Student: How does a nanobody grip a surface that mixes exposed aromatic rings with charges of both signs? The target is a nucleotidyltransferase family protein from Verrucomicrobiales.

Target: MILSQELIHIVNAMANEGIAYAVCGGFAVGLHGYPRMTFDLDLLIQESDVGRFAAAVRPLGFDVVAGTFAFRRGTPQETRFWRVSKHDGPDHLVLDALLVTPVFEKVWQTRQRMEFDGHEVWVVSRDGLAIMKTLSGRAKDLADLKNLGILPGDEEQPEPV

Starting nanobody: QVQLQESGGGLEQPGGSLRLSCATSGVTSDLQEIGWYRQAPGKQRELVATFLRSGETMEADFVEGRFTISRDNAKNTVYLQMNGLRPEDTAVYYCHALILNRARGFYTVYWGQGTQVTVSS

Modelled complex:
């Protein structure tokens, strides 16, 4: 199982079915020129497309459905996901479909086309990534924001107390 | 070797409560997620709630604030406090761990044996 080939198969299935999407997460950081080790796949899709998305990726082996869930439920930063996984022997690949909500509307509207390995891929913009990673706030997301030029480097660190 | 063992299931009335426990052993520092799935009769397994590596939690939409995931690292145990139980919560509940295999660059999934929760209609 090769992560980039799995992505290409997914985006081709989305195009064939006319399902709008944008690649986000760690793979999208790589597409913007800052590759790092990434272990799962993240797409942004419209909530109304979840059924069509599920059907499109099932023939690709994404048939272990986890369902819809929320991160930071009940807050303004609530993020909703539909998760499905693929098993290939001992390997487990998570595919998260982040659902377009008002928090992500700007991210959705600014998605852009890129070429990857001779395939057209829709990807969240650098500004869109900034919005998503700022909401997440994880250490690797902060590093990604610095690499993308959205946060300053460490030269402007606040003084500790 | 990773082992997960659930307990605390049982029969309850609508509006009642249960606390599920998952005793863990053999879990490595590469743990990415640990939490709970459920499988109702005739349905696929679905995520209930899980801890992320960050220590934050995610929960399924159907939980609607009724279930709380917690853990006690000293006892190597993850808990699911289930309040406001409904007949549709009737399912086998599975402890679930997602562990990164760094050599392969993918996750390995581990499951417990499951514990039955039944909510009378």
């Amino acid at each position: 199982m090769i992560l980039s080939q799995e992505l290409i198969h997914i985006v081709n299935a989305m195009a064939n079915e006319g399902i709008a999407y944008a690649v986000c997460g760690g793979f999208a950081v790589g597409l913007h020129g800052y590759p790092r080790m990434t272990f799962d796949l993240d797409l942004l899709i419209q909530e109304s497309d979840v059924g069509r998305f599920a059907a499109a990726v099932r023939p690709l082996g994404f048939d272990v459905v986890a369902g819809t869930f929320a991160f930071r439920r009940g807050t303004p930063q609530e993020t909703r996901f539909w998760r499905v996984s693929k098993h290939d022997g001992p390997d487990h690949l998570v595919l998260d479909a982040l659902l377009v909500t008002p928090v992500f509307e700007k991210v959705w509207q600014t998605r852009q086309r890129m070429e990857f390995d001779g395939h057209e891929v829709w990807v969240v913009s650098r500004d869109g990534l900034a919005i998503m990673k700022t909401l997440s706030g994880r250490a690797k997301d902060l590093a990604d924001l610095k690499n993308l030029g959205i946060l300053p480097g460490d030269e402007e660190q606040p003084e500790p107390v | 070797q990773v082992q997960l063992q659930e307990s605390g299931g049982g029969l309850e009335q609508p509006g009642g409560s249960l606390r599920l426990s998952c005793a863990t052993s053999g879990v490595t520092s590469d743990l990415q997620e640990i939490g709970w799935y459920r499988q109702a009769p005739g349905k696929q397994r679905e995520l209930v709630a899980t801890f992320l590596r960050s220590g934050e939690t995610m929960e399924a939409d159907f939980v609607e604030g009724r279930f709380t995931i917690s853990r006690d690292n000293a006892k190597n145990t993850v808990y699911l406090q289930m309040n406001g139980l409904r007949p549709e919560d009737t399912a086998v509940y599975y402890c679930h761990a997602l562990i990164l295999n760094r050599a392969r660059g993918f996750y390995t999934v581990y499951w417990g044996q499951g514990t039955q929760v039944t909510v009378s209609s």

Tutor: It has to cover the rings while pairing the charges. Structures and binding effects here are model predictions, and experiments might disagree. Numbering runs sequentially along each chain, without an antibody scheme, and every mutation is the nanobody's.

Student: Would tyrosine in place of Met58, in CDR2, be predicted to bind less well than the starting design?

Tutor: Yes, far less well. Methionine rests against target Phe69 and Phe71. The variant has no reliable pose, so I can only suspect that a hydroxyl suits this greasy patch poorly.

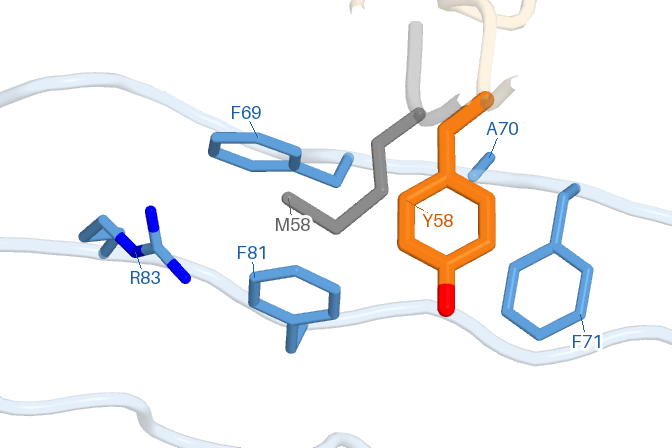
Tyrosine replacing Met58 near target Phe69, Phe71 and Phe81, with the old side chain gray, the new orange and the target blue. The close-ups each come from a single predicted structure, whose polar contacts are dashed; a bond that most other predictions lack is treated as absent in the text.

Student: Is tyrosine in place of both Glu59 in CDR2 and Arg104 in CDR3 favourable or unfavourable?

Tutor: Strongly unfavourable, by prediction, with no dependable pose. Their salt bridges to target Arg73 and Asp91, respectively, become impossible, but the blame can't be divided.

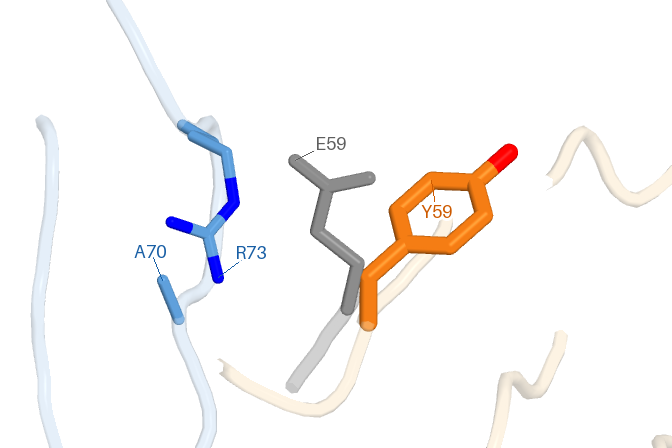
Tyrosine replacing Glu59 near target Ala70 and Arg73.

Student: Is binding lost with phenylalanine in place of Leu100 and valine in place of Gly105, both in CDR3?

Tutor: Yes, predicted binding declines. Both lie against target Phe39, and the loop gains some contacts, but the nanobody's Tyr107 loses its hold on target Asp40 and Val94. Extra bulk may displace it.

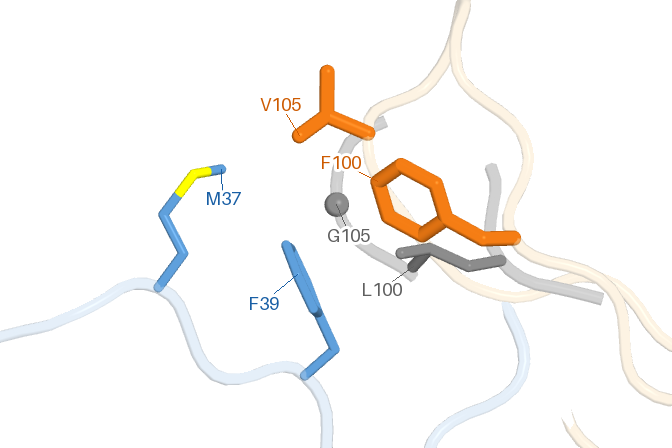
Phenylalanine replacing Leu100 and valine replacing Gly105 near target Met37 and Phe39.

Student: Does the nanobody bind better with lysine in place of Arg104 and leucine in place of Tyr107?

Tutor: No, it's predicted to be far worse, and its placement is uncertain. Tyr107 normally touches target Phe39, His92 and Val94 and hydrogen-bonds to Asp40. Leucine lacks that ring and hydroxyl, though lysine may share the blame.

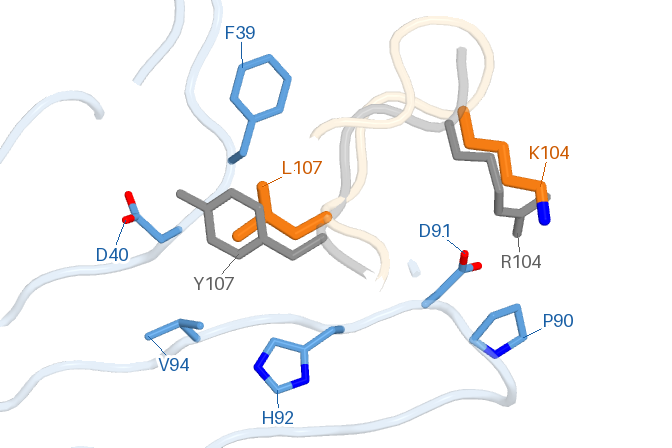
Lysine replacing Arg104 and leucine replacing Tyr107 near target Phe39, Asp40, Asp91 and His92.

Student: What is the net effect of phenylalanine in place of Glu59?

Tutor: Essentially none is predicted, so the starting design stays the running best. The salt bridge to target Arg73 goes, but the backbone bond to target Ala70 survives and another forms to Arg73, perhaps compensating.

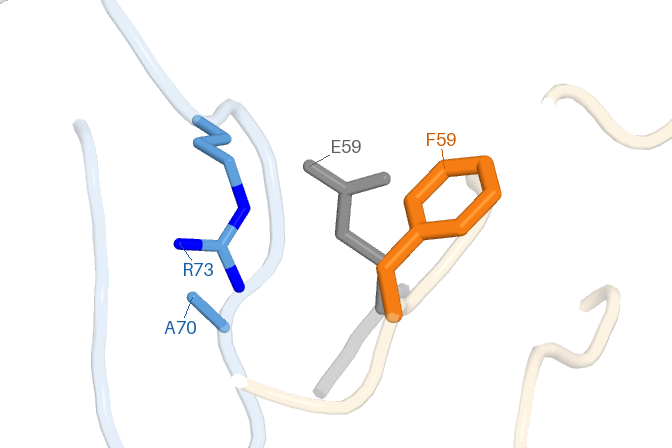
Phenylalanine replacing Glu59 near target Ala70 and Arg73.

Student: Would lysine in place of Phe106, in CDR3, bind less well than the running best?

Tutor: Yes, far less well in the model. Lysine still touches target Met1 and Asp91, even adding a hydrogen bond and a salt bridge, while the nanobody's Arg104 leaves target Pro90. Exposed polar bonds may be poor compensation for a ring.

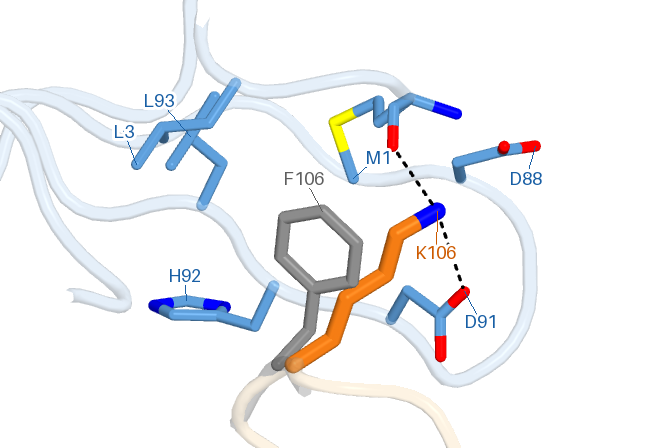
Lysine replacing Phe106 near target Met1, Leu3, Asp91 and Leu93.

Student: Is lysine in place of Glu56, in CDR2, favourable or unfavourable?

Tutor: Strongly unfavourable, the prediction says. Glutamate lies against target Phe71 and pairs with Arg72. No trustworthy pose emerges, but swapping that attraction for repulsion is a plausible cause.

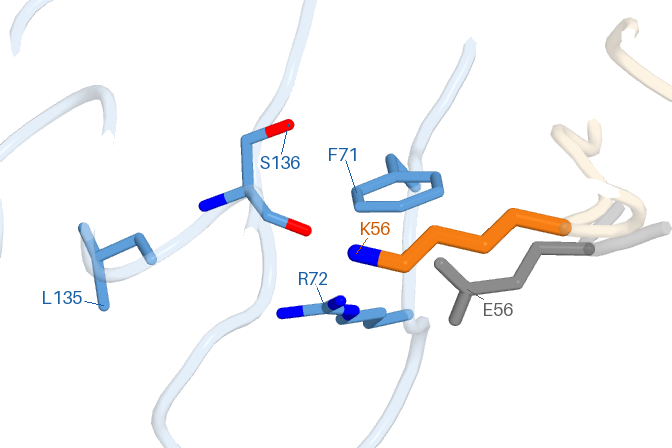
Lysine replacing Glu56, overlaid on the earlier design's pose, near target Phe71 and Arg72.

Student: Is binding lost with valine in place of Leu52, in CDR2, and tyrosine in place of Arg104?

Tutor: Yes, predicted binding falls steeply, leaving no clear pose. Valine may be too short to reach target Phe71 as leucine does, and tyrosine can't form the salt bridge to target Asp91. Either could matter.

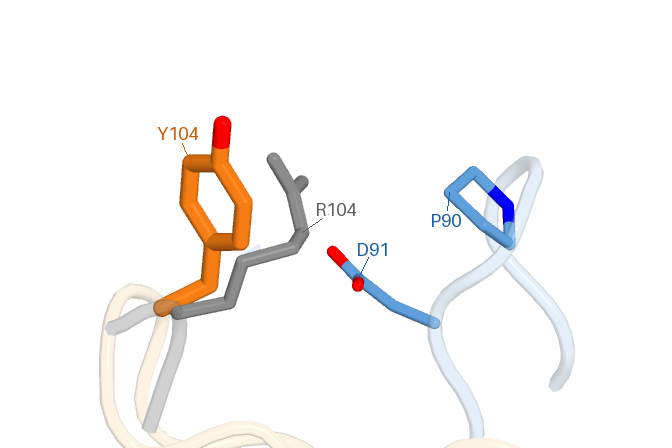
Tyrosine replacing Arg104 near target Pro90 and Asp91.

Student: Is binding better with lysine in place of Glu56 and tyrosine in place of Leu98, in CDR3?

Tutor: No, far worse by prediction, again without a settled pose. Leu98 normally touches target His92, but the lysine is so damaging alone that we learn little about this tyrosine.

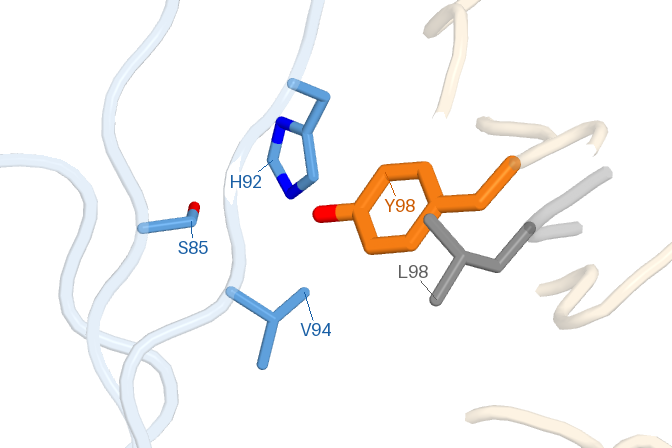
Tyrosine replacing Leu98 near target Ser85, His92 and Val94.

Student: What is the net effect of arginine in place of Glu59?

Tutor: A net loss in predicted binding. The backbone bond to target Ala70 remains, but contact with target Arg73 disappears. Since phenylalanine manages without the salt bridge, like-charge repulsion may be the added cost.

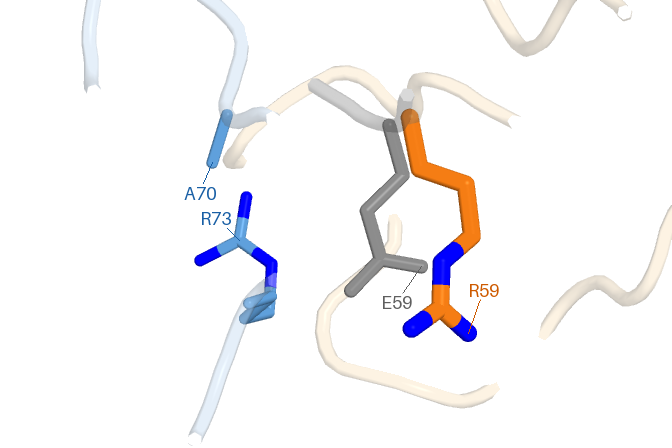
Arginine replacing Glu59 near target Ala70 and Arg73.

Student: Would aspartate in place of Leu100 bind less well than the running best?

Tutor: No, it's predicted to bind better, and becomes the running best. Aspartate still touches target Phe39, while the nanobody's Phe106 now also reaches target Ile2, Leu3 and Leu93. A smaller, polar residue may let the loop settle more snugly.

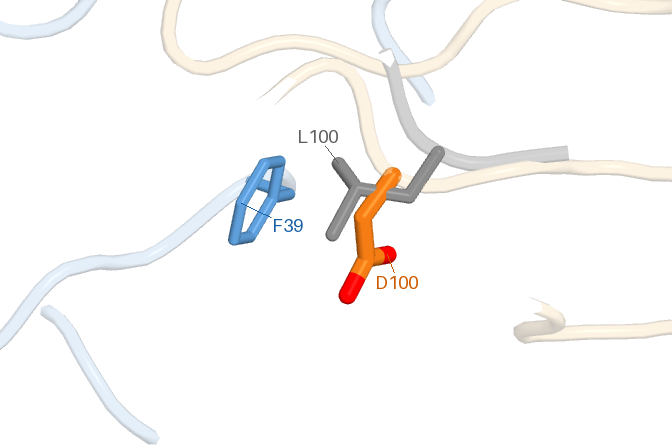
Aspartate replacing Leu100 near target Phe39.

Student: Is phenylalanine in place of Met58, with asparagine in place of Asp100, favourable or unfavourable?

Tutor: Favourable in the model, so both carry forward. Methionine at this stage touches target Phe71 and Phe81; the ring adds Phe69 and Arg83, plausibly filling the aromatic patch without tyrosine's hydroxyl. Asparagine stays on target Phe39, and the nanobody's Asp61 releases target Thr68. Neither mutation can take sole credit.

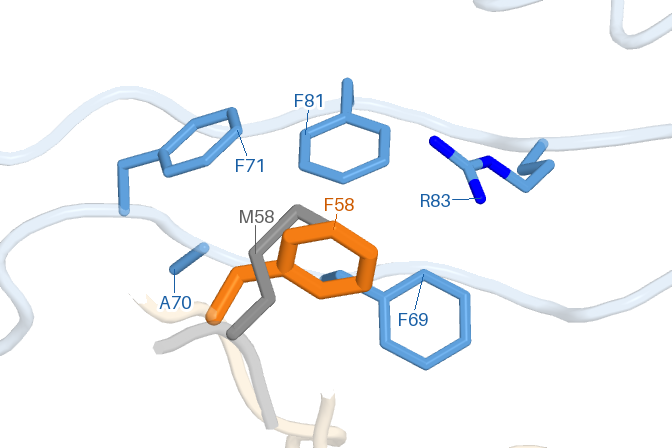
Phenylalanine replacing Met58 near target Phe69, Phe71, Phe81 and Arg83.

Student: Is binding lost with phenylalanine in place of Glu56?

Tutor: Yes, predicted binding declines. The ring meets target Ser136 and Arg138, abandoning Phe71 and the salt bridge to Arg72. Together with the lysine result, that suggests an acid belongs here.

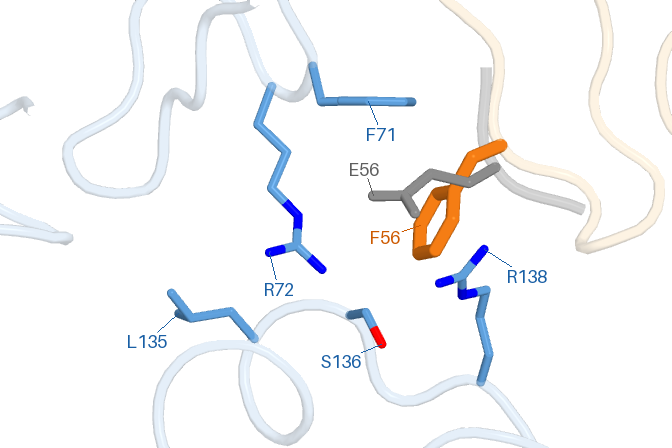
Phenylalanine replacing Glu56 near target Phe71, Arg72, Ser136 and Arg138.

Student: Is binding better with valine in place of Phe58 and leucine in place of Asn100?

Tutor: No, it's computed to be far worse. Valine still touches the target's aromatic patch but misses Arg83. Leucine stays on target Phe39, yet the nanobody's Phe106 loses target Ile2 and Leu3, and its Arg102 loses target Met37. That fits a preference for a small polar residue at 100, though valine may contribute.

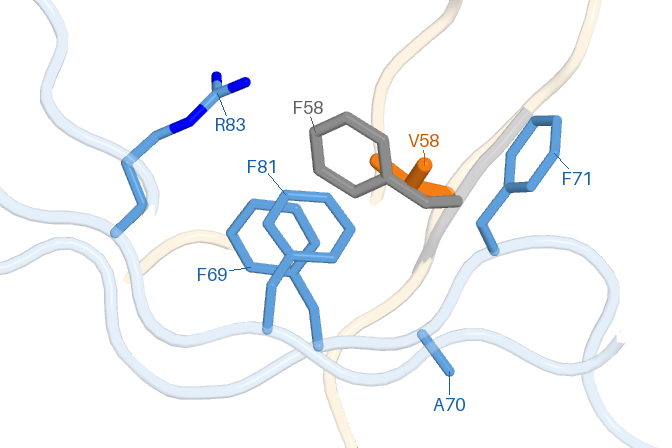
Valine replacing Phe58 near target Phe69, Phe71, Phe81 and Arg83.

Student: What is the net effect of lysine in place of Arg104 by itself?

Tutor: A large predicted loss. Lysine keeps the salt bridge to target Asp91 but no longer rests on Pro90. Arginine's broad, flat tip apparently supplies something charge alone doesn't.

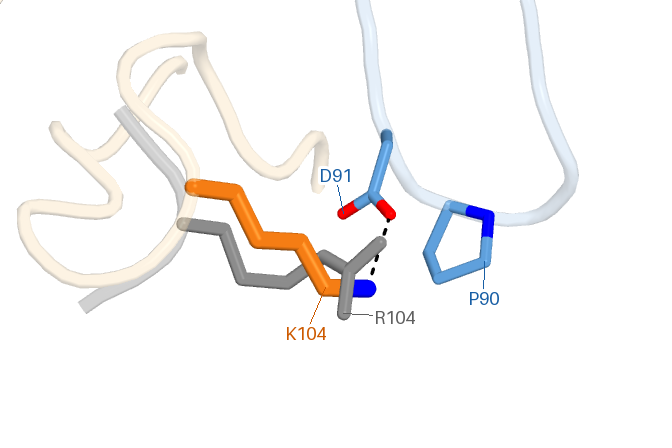
Lysine replacing Arg104 near target Pro90 and Asp91.

Student: Would leucine in place of Glu59 bind less well than the running best?

Tutor: Yes, far less well, by prediction. Backbone bonds to target Ala70 and Arg73 persist, but the salt bridge goes and the nanobody's Leu52 leaves target Phe71. Phenylalanine is tolerated here in the starting design, so lost charge doesn't fully explain it.

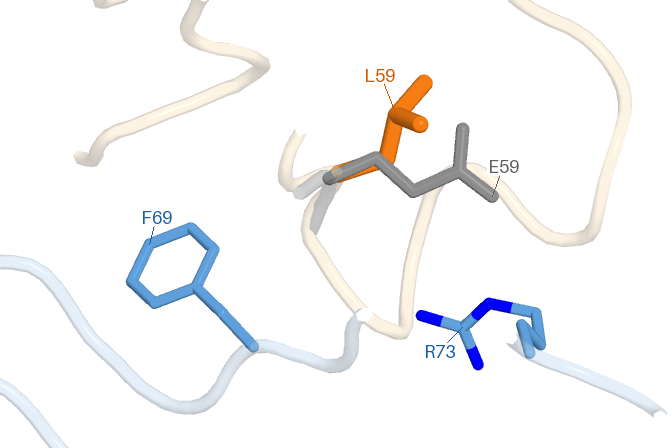
Leucine replacing Glu59 near target Phe69 and Arg73.

Student: Is asparagine in place of Tyr107 favourable or unfavourable?

Tutor: Unfavourable in the model. Asparagine keeps the backbone pairing with target His92 and bonds to the backbone of Phe39, but gives up Asp40 and Val94. It seems too small to span them.

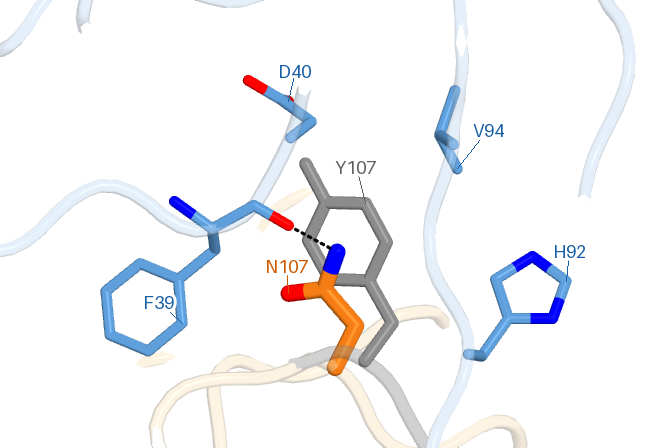
Asparagine replacing Tyr107 near target Phe39, Asp40, His92 and Val94.

Student: Which design is best overall?

Tutor: The one with phenylalanine in place of Met58 and asparagine in place of Leu100. It's predicted to bind far better than the start, with a confidently modelled interface.

Its sequence: QVQLQESGGGLEQPGGSLRLSCATSGVTSDLQEIGWYRQAPGKQRELVATFLRSGETFEADFVEGRFTISRDNAKNTVYLQMNGLRPEDTAVYYCHALINNRARGFYTVYWGQGTQVTVSS

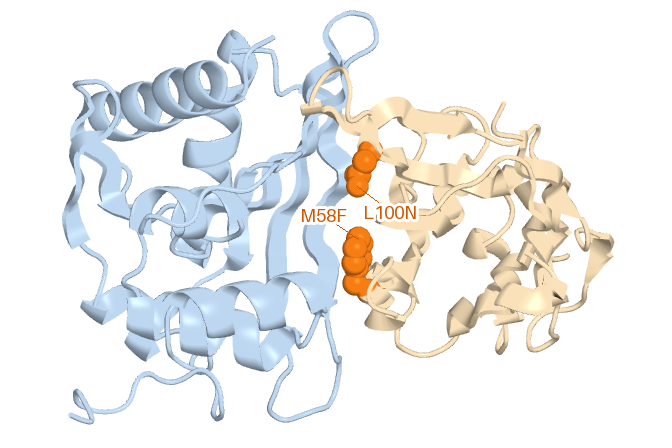
The whole final complex, target pale blue and nanobody pale orange, with side chains that differ from the start as orange spheres.

Student: So what does this target want from a binder?

Tutor: In CDR2, the predictions favour phenylalanine at 58 against target Phe69, Phe71 and Phe81, flanked by glutamates at 56 and 59 for target Arg72 and Arg73. In CDR3, they favour arginine at 104 for target Pro90 and Asp91, phenylalanine at 106 against the target's greasy N-terminus, tyrosine at 107 spanning target Phe39, Asp40, His92 and Val94, and a small polar residue at 100.

They argue against positive charge at 56, 59 or 106, lysine at 104, tyrosine at 58, leucine at 59, shrinking 107 and, less certainly, greasy bulk at 100.